# Shaping an antibody against a glutaredoxin-like protein

The target is a glutaredoxin-like protein from Sordariomycetidae, possibly a single domain of it: MLIRCEVPIKENCGLCTKARSVLSDVWDTRPFAFKEIDIIKPEAQGWRDLYDLDVPVIHISKAKAPEEEPKLASQALKLMHRFTPEEVKAKMDAAEKA

The starting binder is an antibody Fv: VH: EVQLVESGGGLIQPGGSLRLSCSASEFTISDNKMTWVRQAPGKGLEWVSIIRLTGSINYADSVKGRFSISRDDSRNTLYLQMNSLRAEDTAVYYCARGKFDFKNLMRPNALDIWGQGTMVTVSS VL: QSALTQPPSASGSPGQSVTISCTGTRSDVGDLNYVSWYQQHPGKAPKLIISEVSKRPSGVPARFSGSKSGNRASLTVSGLQTEDEADYYCSSSVFTGGSTVFGTGTKVTVL

Folding the sequences together gives this model.
């Protein structure tokens, strides 16, 4: 796998459900490593402070890159709220070339 | 109990058409990746088609243009429409569920629930 | 030229171990990080016994284990029992078509 997606989400989030469907479609043709970040959990305070009203968010990086950090989020390759399989693939392409 | 039940198999002549059904119990088919897999007598498993959560579809090259996968969410039922049938389409046809889970960095695309299969025989 | 090749047969006596290989022969099969294994008794549907190379679903005995190295995955059945006599298939994704491929299948005989 060349790409990792880190996905801040929360429970009872309709857009998060749609994001899972989109990621499922993409994964079938371009597998990626993924990590769901439940922003409600105490250990996710930095992500909650940043994204509480903006989930779902997908951070897209090379699989070997260091884990994404909330303090570096403005520099991250990401998609927010609503996105299509085509948009995810385009960000994955960008991450591979970076 | 969580289960899949196929129906609609039978004997058909080459060039004919047949529609298979797969009913799901205790889970929603539109929340899952749904797959058809076939097995010719005495042979291995062959992937046929998938319909995904968003409705996107792929087919094996051997059936593309002849087979059509669909689902009816109100009946919680998966279908395989098979047209222009050939002798090499003779097989047991299984429907199967592929479950996607975001909780792990490594996500399996595995078929965790299978139906019992329905036999399609294409013969003169 | 199947994309996933398995030995056609393997055998062992009760209590022994049997290992089945699954070898990727094409670049578009992926790196086998998501290999699954299925057990199929005669006249029955396949049953998932291993996913993600080495994970056992609930209810699958601990004597079934999986591993991989490079483009080769392995299923090992330790402490072989008579009910383990079955056909076994590996499976992996095919990147270029959004599809799945099954291995050629291995018939395990318990002697």
């Amino acid at each position: 796998m060349l790409i990792r997606c880190e996905v801040p989400i929360k429970e009872n989030c309709g857009l998060c459900t749609k994001a899972r469907s989109v990621l499922s479609d993409v994964w079938d043709t371009r597998p990626f490593a993924f990590k769901e970040i439940d922003i409600i959990k105490p250990e996710a305070q930095g992500w909650r402070d940043l994204y509480d009203l903006d989930v779902p968010v997908i951070h897209i990086s090379k699989a070997k890159a260091p884990e994404e950090e909330p303090k570096l989020a403005s520099q991250a390759l990401k998609l927010m709220h609503r996105f299509t399989p085509e948009e995810v693939k385009a960000k994955m392409d960008a991450a591979e070339k970076a | 109990e969580v289960q899949l039940v196929e129906s609609g198999g039978g004997l058909i002549q080459p060039g004919g058409s047949l529609r298979l059904s797969c009913s799901a119990s205790e889970f929603t088919i539109s929340d899952n990746k749904m797959t058809w897999v076939r097995q010719a007598p005495g042979k291995g498993l062959e992937w046929v088609s998938i319909i995904r959560l968003t409705g996107s579809i792929n087919y094996a090259d051997s059936v593309k243009g002849r087979f059509s996968i669909s689902r009816d969410d109100s009946r919680n039922t998966l279908y395989l429409q098979m047209n222009s049938l050939r002798a090499e389409d003779t097989a047991v046809y299984y429907c199967a569920r592929g479950k996607f889970d975001f909780k792990n960095l490594m996500r399996p695309n595995a078929l965790d629930i299978w139906g019992q299969g329905t036999m399609v025989t294409v013969s003169s | 030229q199947s994309a996933l090749t398995q030995p056609p047969s393997a055998s062992g006596s009760p209590g022994q171990s049997v290992t089945i290989s699954c070898t990727g022969t094409r670049s578009d099969v992926g790196d086998l990080n998501y290999v699954s294994w299925y057990q199929q008794h005669p006249g029955k549907a396949p049953k998932l016994i291993i996913s993600e190379v080495s994970k056992r679903p609930s209810g699958v005995p601990a004597r079934f284990s999986g591993s991989k190295s490079g483009n080769r995955a392995s299923l090992t059945v330790s402490g072989l029992q008579t009910e383990d006599e079955a056909d076994y298939y590996c499976s992996s994704s095919v990147f270029t078509g959004g599809s799945t491929v099954f291995g050629t299948g291995t018939k395990v005989t318990v002697l």

The site centres on a target helix bearing Arg20, Ser21, Ser24, Trp27 and the acidic Asp25 and Asp28, with Pro31 in a nearby loop and Phe34 on a strand. Binder residues are marked heavy or light and numbered sequentially along each chain; all others are the target's. Nothing here is measured: every structure and every effect on binding comes from a model.

## Threonine in place of heavy Lys33

True or false: the Thr33 variant would outperform the starting design? False, it is predicted to bind far worse.

Heavy Lys33, in CDR-H1, hydrogen-bonds to Ser24 and forms a salt bridge with Asp28. With threonine the model cannot place the antibody reliably, presumably because a short, neutral side chain cannot supply that bridge.

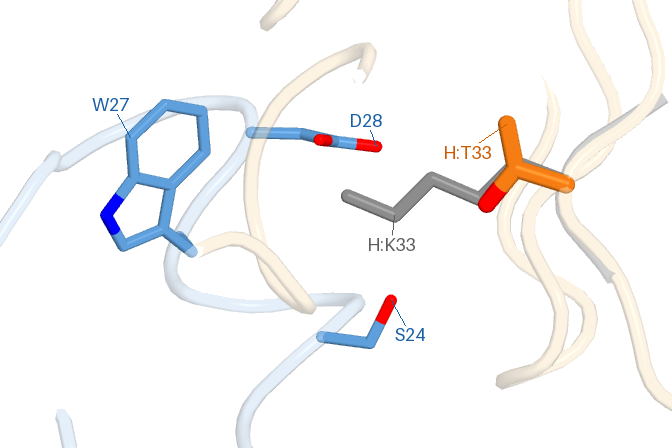
Threonine (orange) in place of heavy Lys33 (gray), laid onto the earlier pose, with target Ser24, Trp27 and Asp28 (blue). Dashes in these pictures mark polar contacts in a single prediction; the text goes by what most predictions agree on, which may be fewer bonds.

## Threonine in place of heavy Ser56, isoleucine in place of heavy Leu105

Would you call this pair a gain or a loss? Seemingly a large gain in predicted binding, and it becomes the running best.

In CDR-H2, heavy Ser56 hydrogen-bonds to Asp25, whereas threonine rests against Pro85. In CDR-H3, heavy Leu105 meets only Phe34, while isoleucine also reaches Leu23 and Ser24. The pose shifts, bringing heavy Met106 against Phe34 and letting the backbones of heavy Leu53 and Thr54 bond to Asp25. A closer nonpolar fit may help, but neither substitution can claim the credit alone.

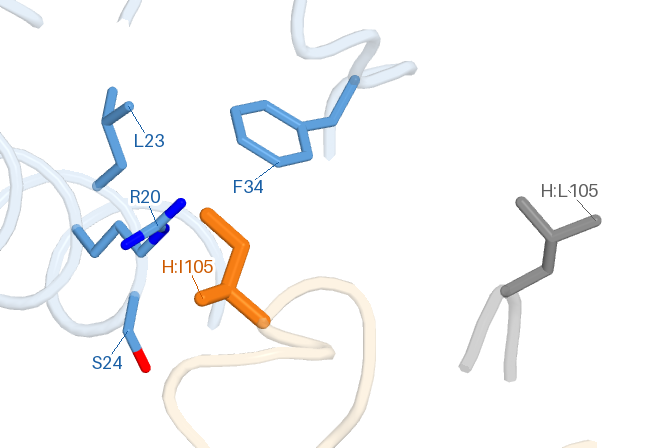
Isoleucine in place of heavy Leu105, the old binder laid onto the new pose, with Arg20, Leu23, Ser24 and Phe34.

## Histidine in place of heavy Arg52, serine in place of heavy Asn58

Is this variant an improvement over the running best? No, the model makes it a long step backward.

Heavy Arg52, in CDR-H2, lies along Asp25 and forms a salt bridge with Asp28. Histidine, usually neutral, touches both but offers Asp28 only a hydrogen bond. Serine gives up heavy Asn58's faint contact with Thr29. The lost charge is the likelier cause.

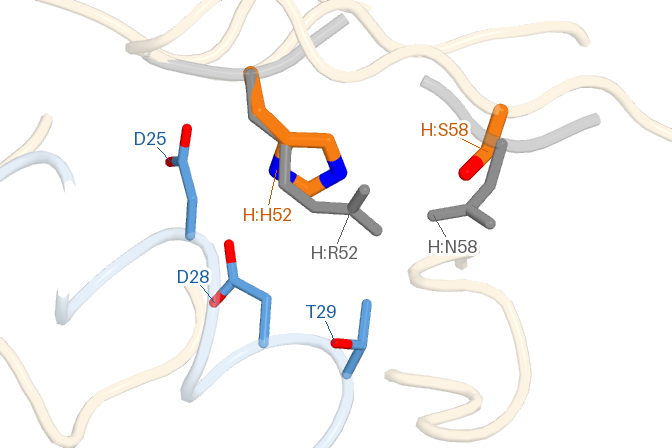
Histidine and serine in place of heavy Arg52 and Asn58, with Asp25, Asp28 and Thr29.

## Arginine in place of heavy Gly98

How, does this arginine change binding? It boosts predicted binding, giving a new running best.

Heavy Gly98, at the base of CDR-H3, has no lasting hold on the target. Arginine adds another salt bridge to Asp28, which apparently outweighs light Tyr34 leaving Trp27 and light Phe95 leaving Asp28.

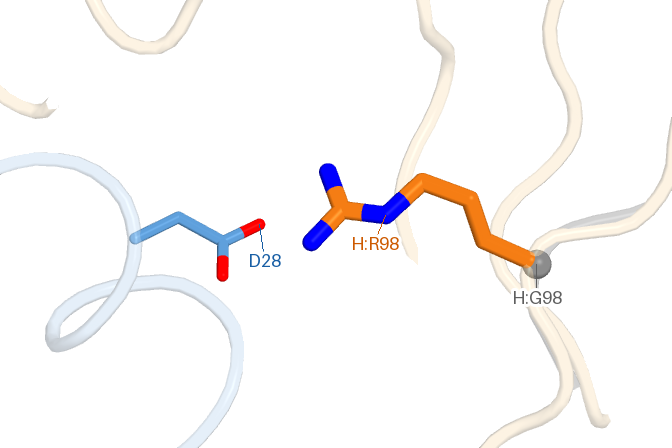
Arginine in place of heavy Gly98, with Asp28.

## Tyrosine, serine and glutamate in place of heavy Arg98, Phe100 and Ile105

True or false: this triple variant would beat the running best? False, it is expected to fall far short.

Heavy Arg98 pairs with Asp28, heavy Phe100 covers Arg20 and Ser24, and heavy Ile105 now sits against Arg20, Leu23 and Phe34. The variant finds no dependable binding position. Removing a positive charge, losing a ring and putting an acid against nonpolar residues could each contribute.

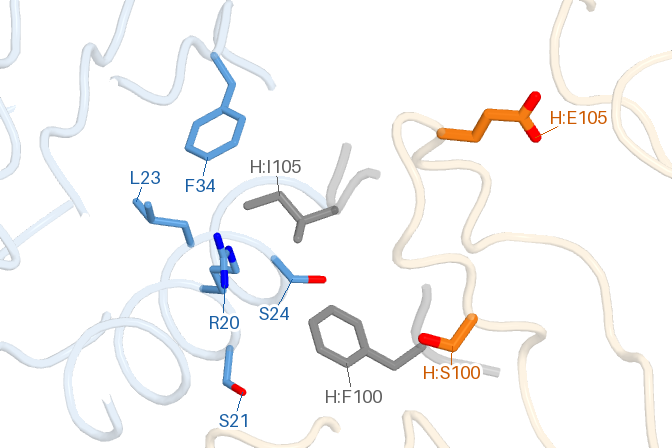
Glutamate and serine in place of heavy Ile105 and Phe100, laid onto the earlier pose, with Arg20, Ser21, Leu23, Ser24 and Phe34.

## Phenylalanine in place of heavy Met106

Is phenylalanine a gain or a loss, in your view? Seemingly neither; the prediction is a wash, and methionine stays.

Heavy Met106 lies against Trp27, Phe32, Ala33 and Phe34. The ring keeps the aromatic neighbours and trades Ala33 for Ser24, while light Phe95 regains Asp28. Either large nonpolar side chain appears to suit this patch.

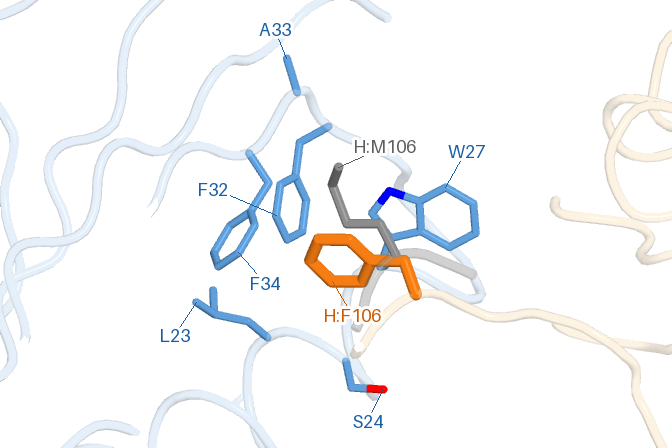
Phenylalanine in place of heavy Met106, with Leu23, Ser24, Trp27, Phe32, Ala33 and Phe34.

## Aspartate, tyrosine and asparagine in place of heavy Thr54, Phe100 and Ile105

Do these three improve on the running best? No, they are a major step backward in modelled binding.

Heavy Thr54 nestles against Ser21, Val22 and Asp25, bonding to Asp25 through both side chain and backbone. The variant cannot be placed with confidence. Aspartate could repel Asp25, and polar asparagine seems ill suited to Leu23 and Phe34. The effect of tyrosine, where phenylalanine meets Arg20 and Ser24, cannot be separated out.

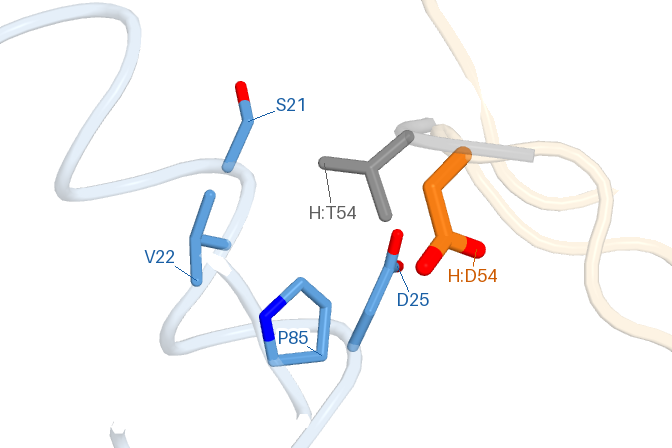
Aspartate in place of heavy Thr54, with Ser21, Val22, Asp25 and Pro85.

## Histidine and leucine in place of heavy Arg52 and Ile105, valine in place of light Phe95

What do these substitutions do to binding? They erode it severely, the model predicts.

Histidine again reduces the Asp28 salt bridge to a hydrogen bond. Leucine keeps Phe34 but loses Arg20 and Leu23. In CDR-L3, valine gives up the ring's contact with Pro31 and merely grazes Asp28 and Thr29. Heavy Thr56 also leaves Pro85, so the loss has several possible sources.

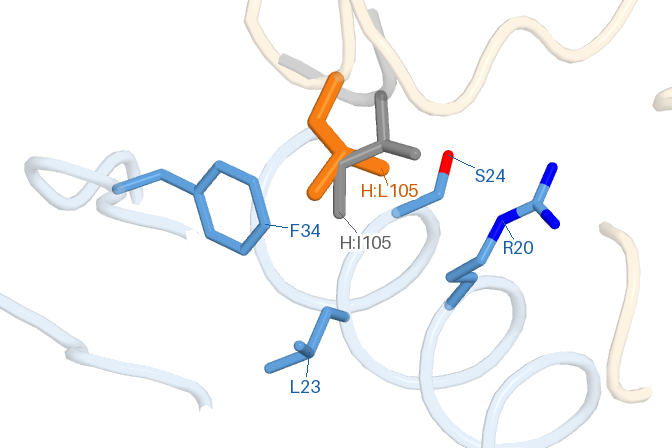
Leucine in place of heavy Ile105, with Arg20, Leu23, Ser24 and Phe34.

## Histidine in place of heavy Lys33

True or false: the His33 variant would outperform the running best? False, its predicted binding is far weaker.

Heavy Lys33 bonds to Ser24's side chain and backbone while pairing with Asp28. Histidine, like threonine, leaves the complex without a trustworthy arrangement. Both can form hydrogen bonds, so lysine's reach and charge are probably what matter.

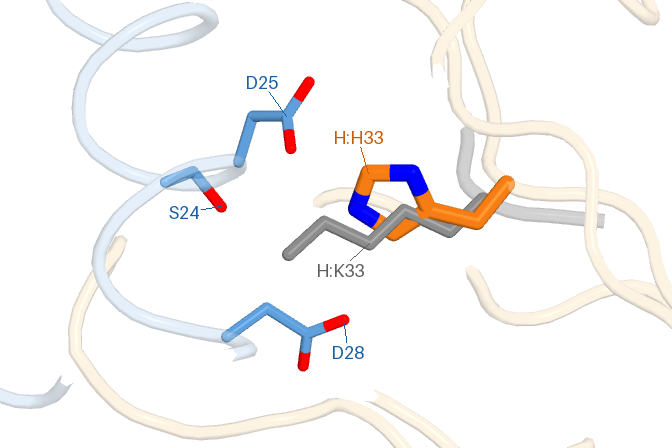
Histidine in place of heavy Lys33, with Ser24, Asp25 and Asp28.

## Proline and phenylalanine in place of heavy Leu53 and Ile105, serine in place of light Gly97

Would you judge this set a gain or a loss? Seemingly a steep loss in computed binding.

Proline has no backbone NH, so heavy Leu53's bond to Asp25 goes, along with most of its contact with Ser21. Heavy Thr54 loses its backbone bond too, and heavy Thr56 moves from Pro85 to Asp25. Phenylalanine keeps Leu23 and Phe34, trading Arg20 for Ser24, and serine brushes Thr29, which glycine does not. The disturbed CDR-H2 backbone is a plausible cause.

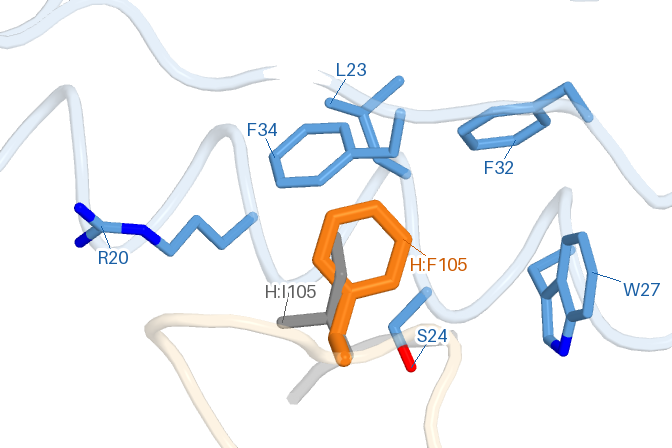
Phenylalanine in place of heavy Ile105, with Arg20, Leu23, Ser24, Trp27, Phe32 and Phe34.

## Glutamine and alanine in place of light Gly97 and Gly98

Is this pair an improvement? No, it is predicted to be on par, and the glycines stay.

Glutamine, like light Gly97, stays clear of the target. Alanine firms up light Gly98's slight contact with Thr29. Light Tyr34 and Phe95 gain a little contact and heavy Met106 loses Ala33. This edge of the interface seems tolerant.

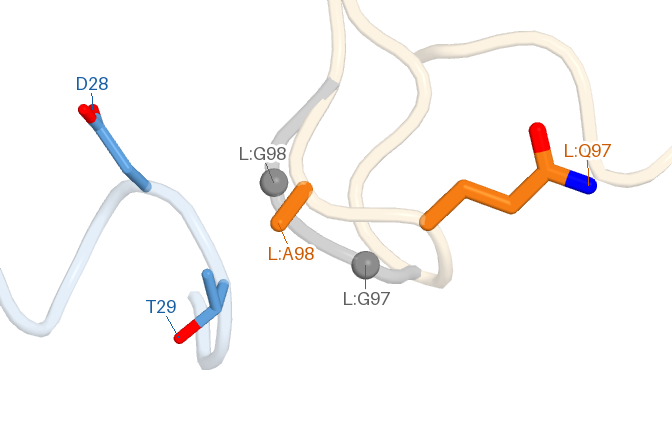
Alanine and glutamine in place of light Gly98 and Gly97, with Asp28 and Thr29.

## Arginine in place of heavy Thr56

How does arginine here change binding? It sharply erodes predicted binding.

Arginine keeps threonine's contact with Pro85 and adds salt bridges to Asp25 and Glu86, while light Tyr34 regains Trp27. These contacts do not explain the loss, a reminder that a new salt bridge is no guarantee.

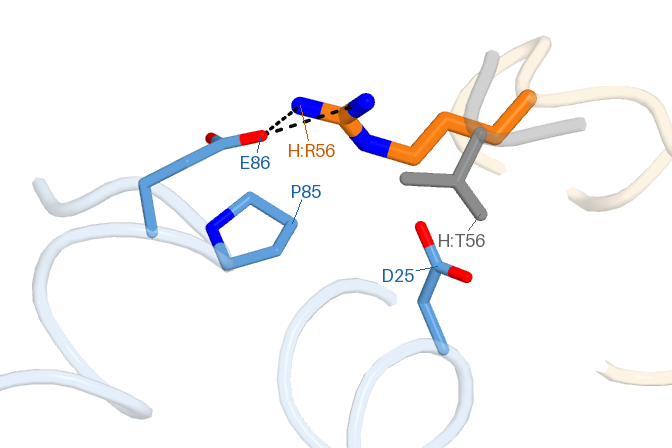
Arginine in place of heavy Thr56, with Asp25, Pro85 and Glu86.

## Lysine and isoleucine in place of heavy Arg52 and Thr56

True or false: this pair would outperform the running best? False, it is expected to underperform.

Lysine preserves arginine's contacts with Asp25 and Asp28, salt bridge included, and isoleucine stays on Pro85, now joined by heavy Thr54. The contacts offer no clear reason, though arginine's broad tip or threonine's hydroxyl may matter.

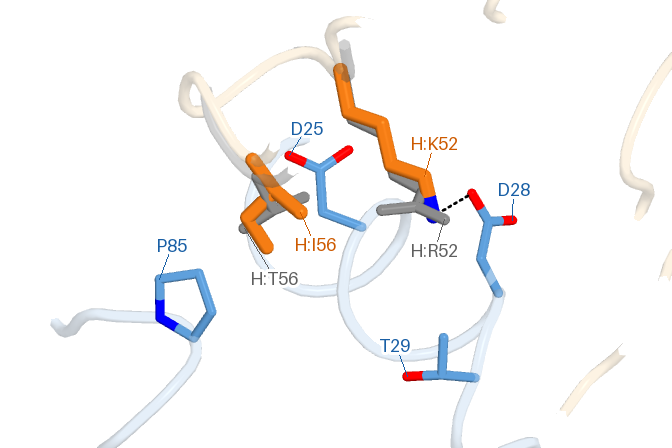
Lysine and isoleucine in place of heavy Arg52 and Thr56, with Asp25, Asp28, Thr29 and Pro85.

## Tyrosine and arginine in place of heavy Arg52 and Leu53

Is this a gain or a loss, would you say? Seemingly a large loss, by the model's estimate.

Heavy Arg52 pairs with Asp28, and heavy Leu53 leans on Ser21 with its backbone bonded to Asp25. The variant has no convincing docked position, suggesting that an arginine one residue along cannot stand in for the original.

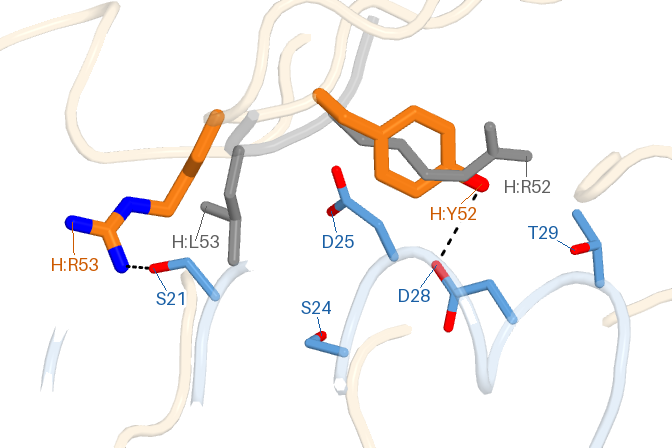
Tyrosine and arginine in place of heavy Arg52 and Leu53, with Ser21, Ser24, Asp25, Asp28 and Thr29.

## Glutamate, isoleucine and tyrosine in place of heavy Leu53, Phe102 and Pro108

Is this variant an improvement? No, it is predicted to be a big step backward.

Glutamate keeps Ser21 but loses the backbone bond to Asp25. In CDR-H3, isoleucine retains the ring's contacts with Thr17 and Arg20 and adds a backbone bond to Arg20, while tyrosine only skims Trp27, where proline sits firmly. Heavy Lys33 also loses its Asp28 salt bridge and part of its hold on Ser24, perhaps unsettled by the nearby acid.

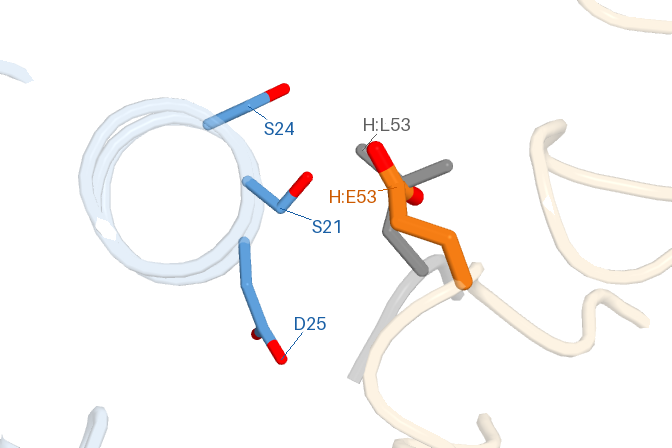
Glutamate in place of heavy Leu53, with Ser21, Ser24 and Asp25.

## Isoleucine, glycine and tyrosine in place of heavy Leu53, Arg98 and Phe102

What do these three do to binding? They erode it, according to the model.

Isoleucine touches Ser21 but lacks the backbone bond to Asp25, glycine removes an Asp28 salt bridge, and tyrosine keeps Thr17 and Arg20. Heavy Thr56 leaves Pro85. Since the arginine helped when added alone, its removal probably contributes.

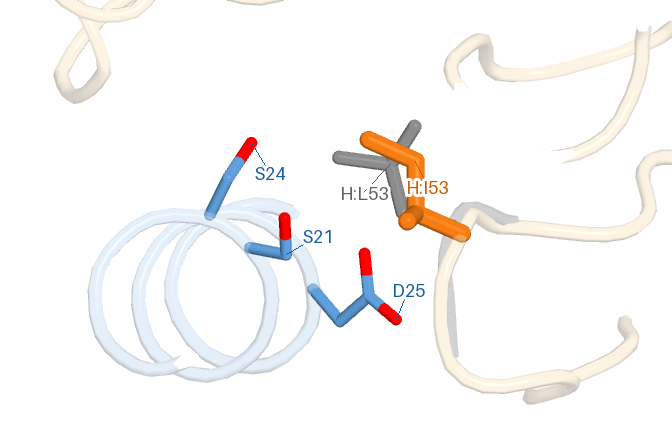
Isoleucine in place of heavy Leu53, with Ser21, Ser24 and Asp25.

## Alanine and tyrosine in place of heavy Leu53 and Phe100, glutamate in place of light Gly97

True or false: this variant would beat the running best? False, it is predicted to trail by a wide margin.

Tyrosine adds hydrogen bonds to the backbones of Arg20 and Ser21, and glutamate, like glycine, stays off the target. Alanine scarcely reaches Ser21, heavy positions 53 and 54 lose their backbone bonds to Asp25, and heavy Thr56 swaps Pro85 for Asp25. This echoes the proline round and suggests that leucine helps seat CDR-H2.

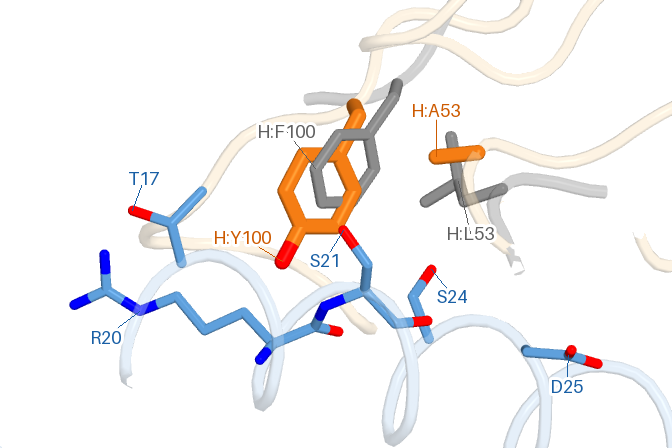
Tyrosine and alanine in place of heavy Phe100 and Leu53, with Thr17, Arg20, Ser21, Ser24 and Asp25.

## Tyrosine and arginine in place of heavy Phe100 and Pro108, glutamine in place of light Tyr34

Would you call this set a gain or a loss? Seemingly a gain in predicted binding, and it becomes the running best.

Arginine keeps proline's contact with Trp27 and extends to Asp28, hydrogen-bonding to its backbone. Tyrosine retains Ser24 but loses Arg20. In CDR-L1, neither light Tyr34 nor glutamine holds the target. Light Phe95 regains Asp28, and heavy Lys33 sits less snugly against Ser24 while keeping its hydrogen bonds. The arginine is a tempting explanation, but no round isolates it.

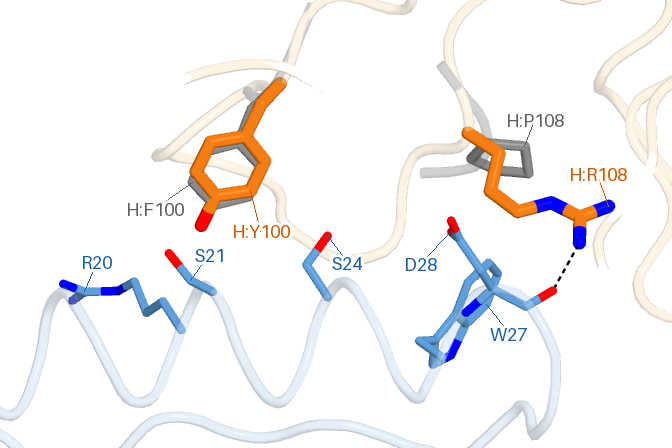
Tyrosine and arginine in place of heavy Phe100 and Pro108, with Arg20, Ser21, Ser24, Trp27 and Asp28.

## The resulting design and what this target wants

The best design overall is this last variant: VH: EVQLVESGGGLIQPGGSLRLSCSASEFTISDNKMTWVRQAPGKGLEWVSIIRLTGTINYADSVKGRFSISRDDSRNTLYLQMNSLRAEDTAVYYCARRKYDFKNIMRRNALDIWGQGTMVTVSS VL: QSALTQPPSASGSPGQSVTISCTGTRSDVGDLNQVSWYQQHPGKAPKLIISEVSKRPSGVPARFSGSKSGNRASLTVSGLQTEDEADYYCSSSVFTGGSTVFGTGTKVTVL

It carries heavy Thr56, Arg98, Tyr100, Ile105 and Arg108, with light Gln34. It is predicted to bind far better than the starting design, with a confidently modelled interface.

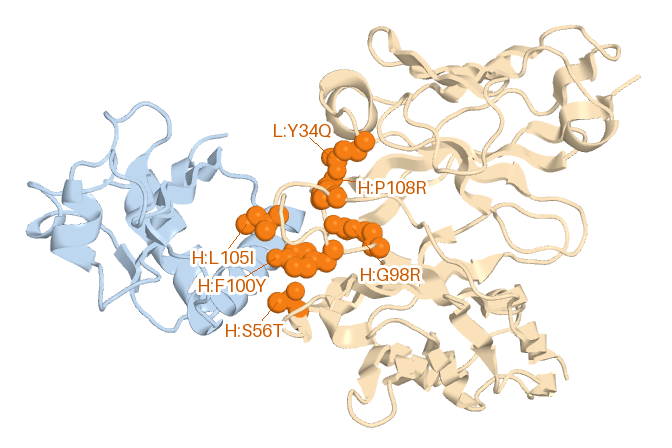
The whole final complex, target pale blue and binder pale orange, with side chains that differ from the start as orange spheres.

The predictions favor long, positive side chains around Asp28: heavy Lys33, Arg52 and Arg98 form salt bridges, and heavy Arg108 bonds to its backbone. At Asp25 they favor hydrogen bonds from heavy Leu53's backbone and from heavy Thr54, with a compact heavy Thr56 against Pro85. The surface of Leu23, Trp27 and Phe34 suits nonpolar partners, with isoleucine at heavy 105 and methionine or phenylalanine at heavy 106. An aromatic ring at heavy 100 covers Ser24, and light Phe95 covers Pro31.

The predictions count against short or neutral residues at heavy 33 and against arginine at heavy 56. Replacing heavy Arg52 or Leu53, putting acids near Asp25 and making heavy 105 polar also look best avoided, though each appears only alongside other substitutions.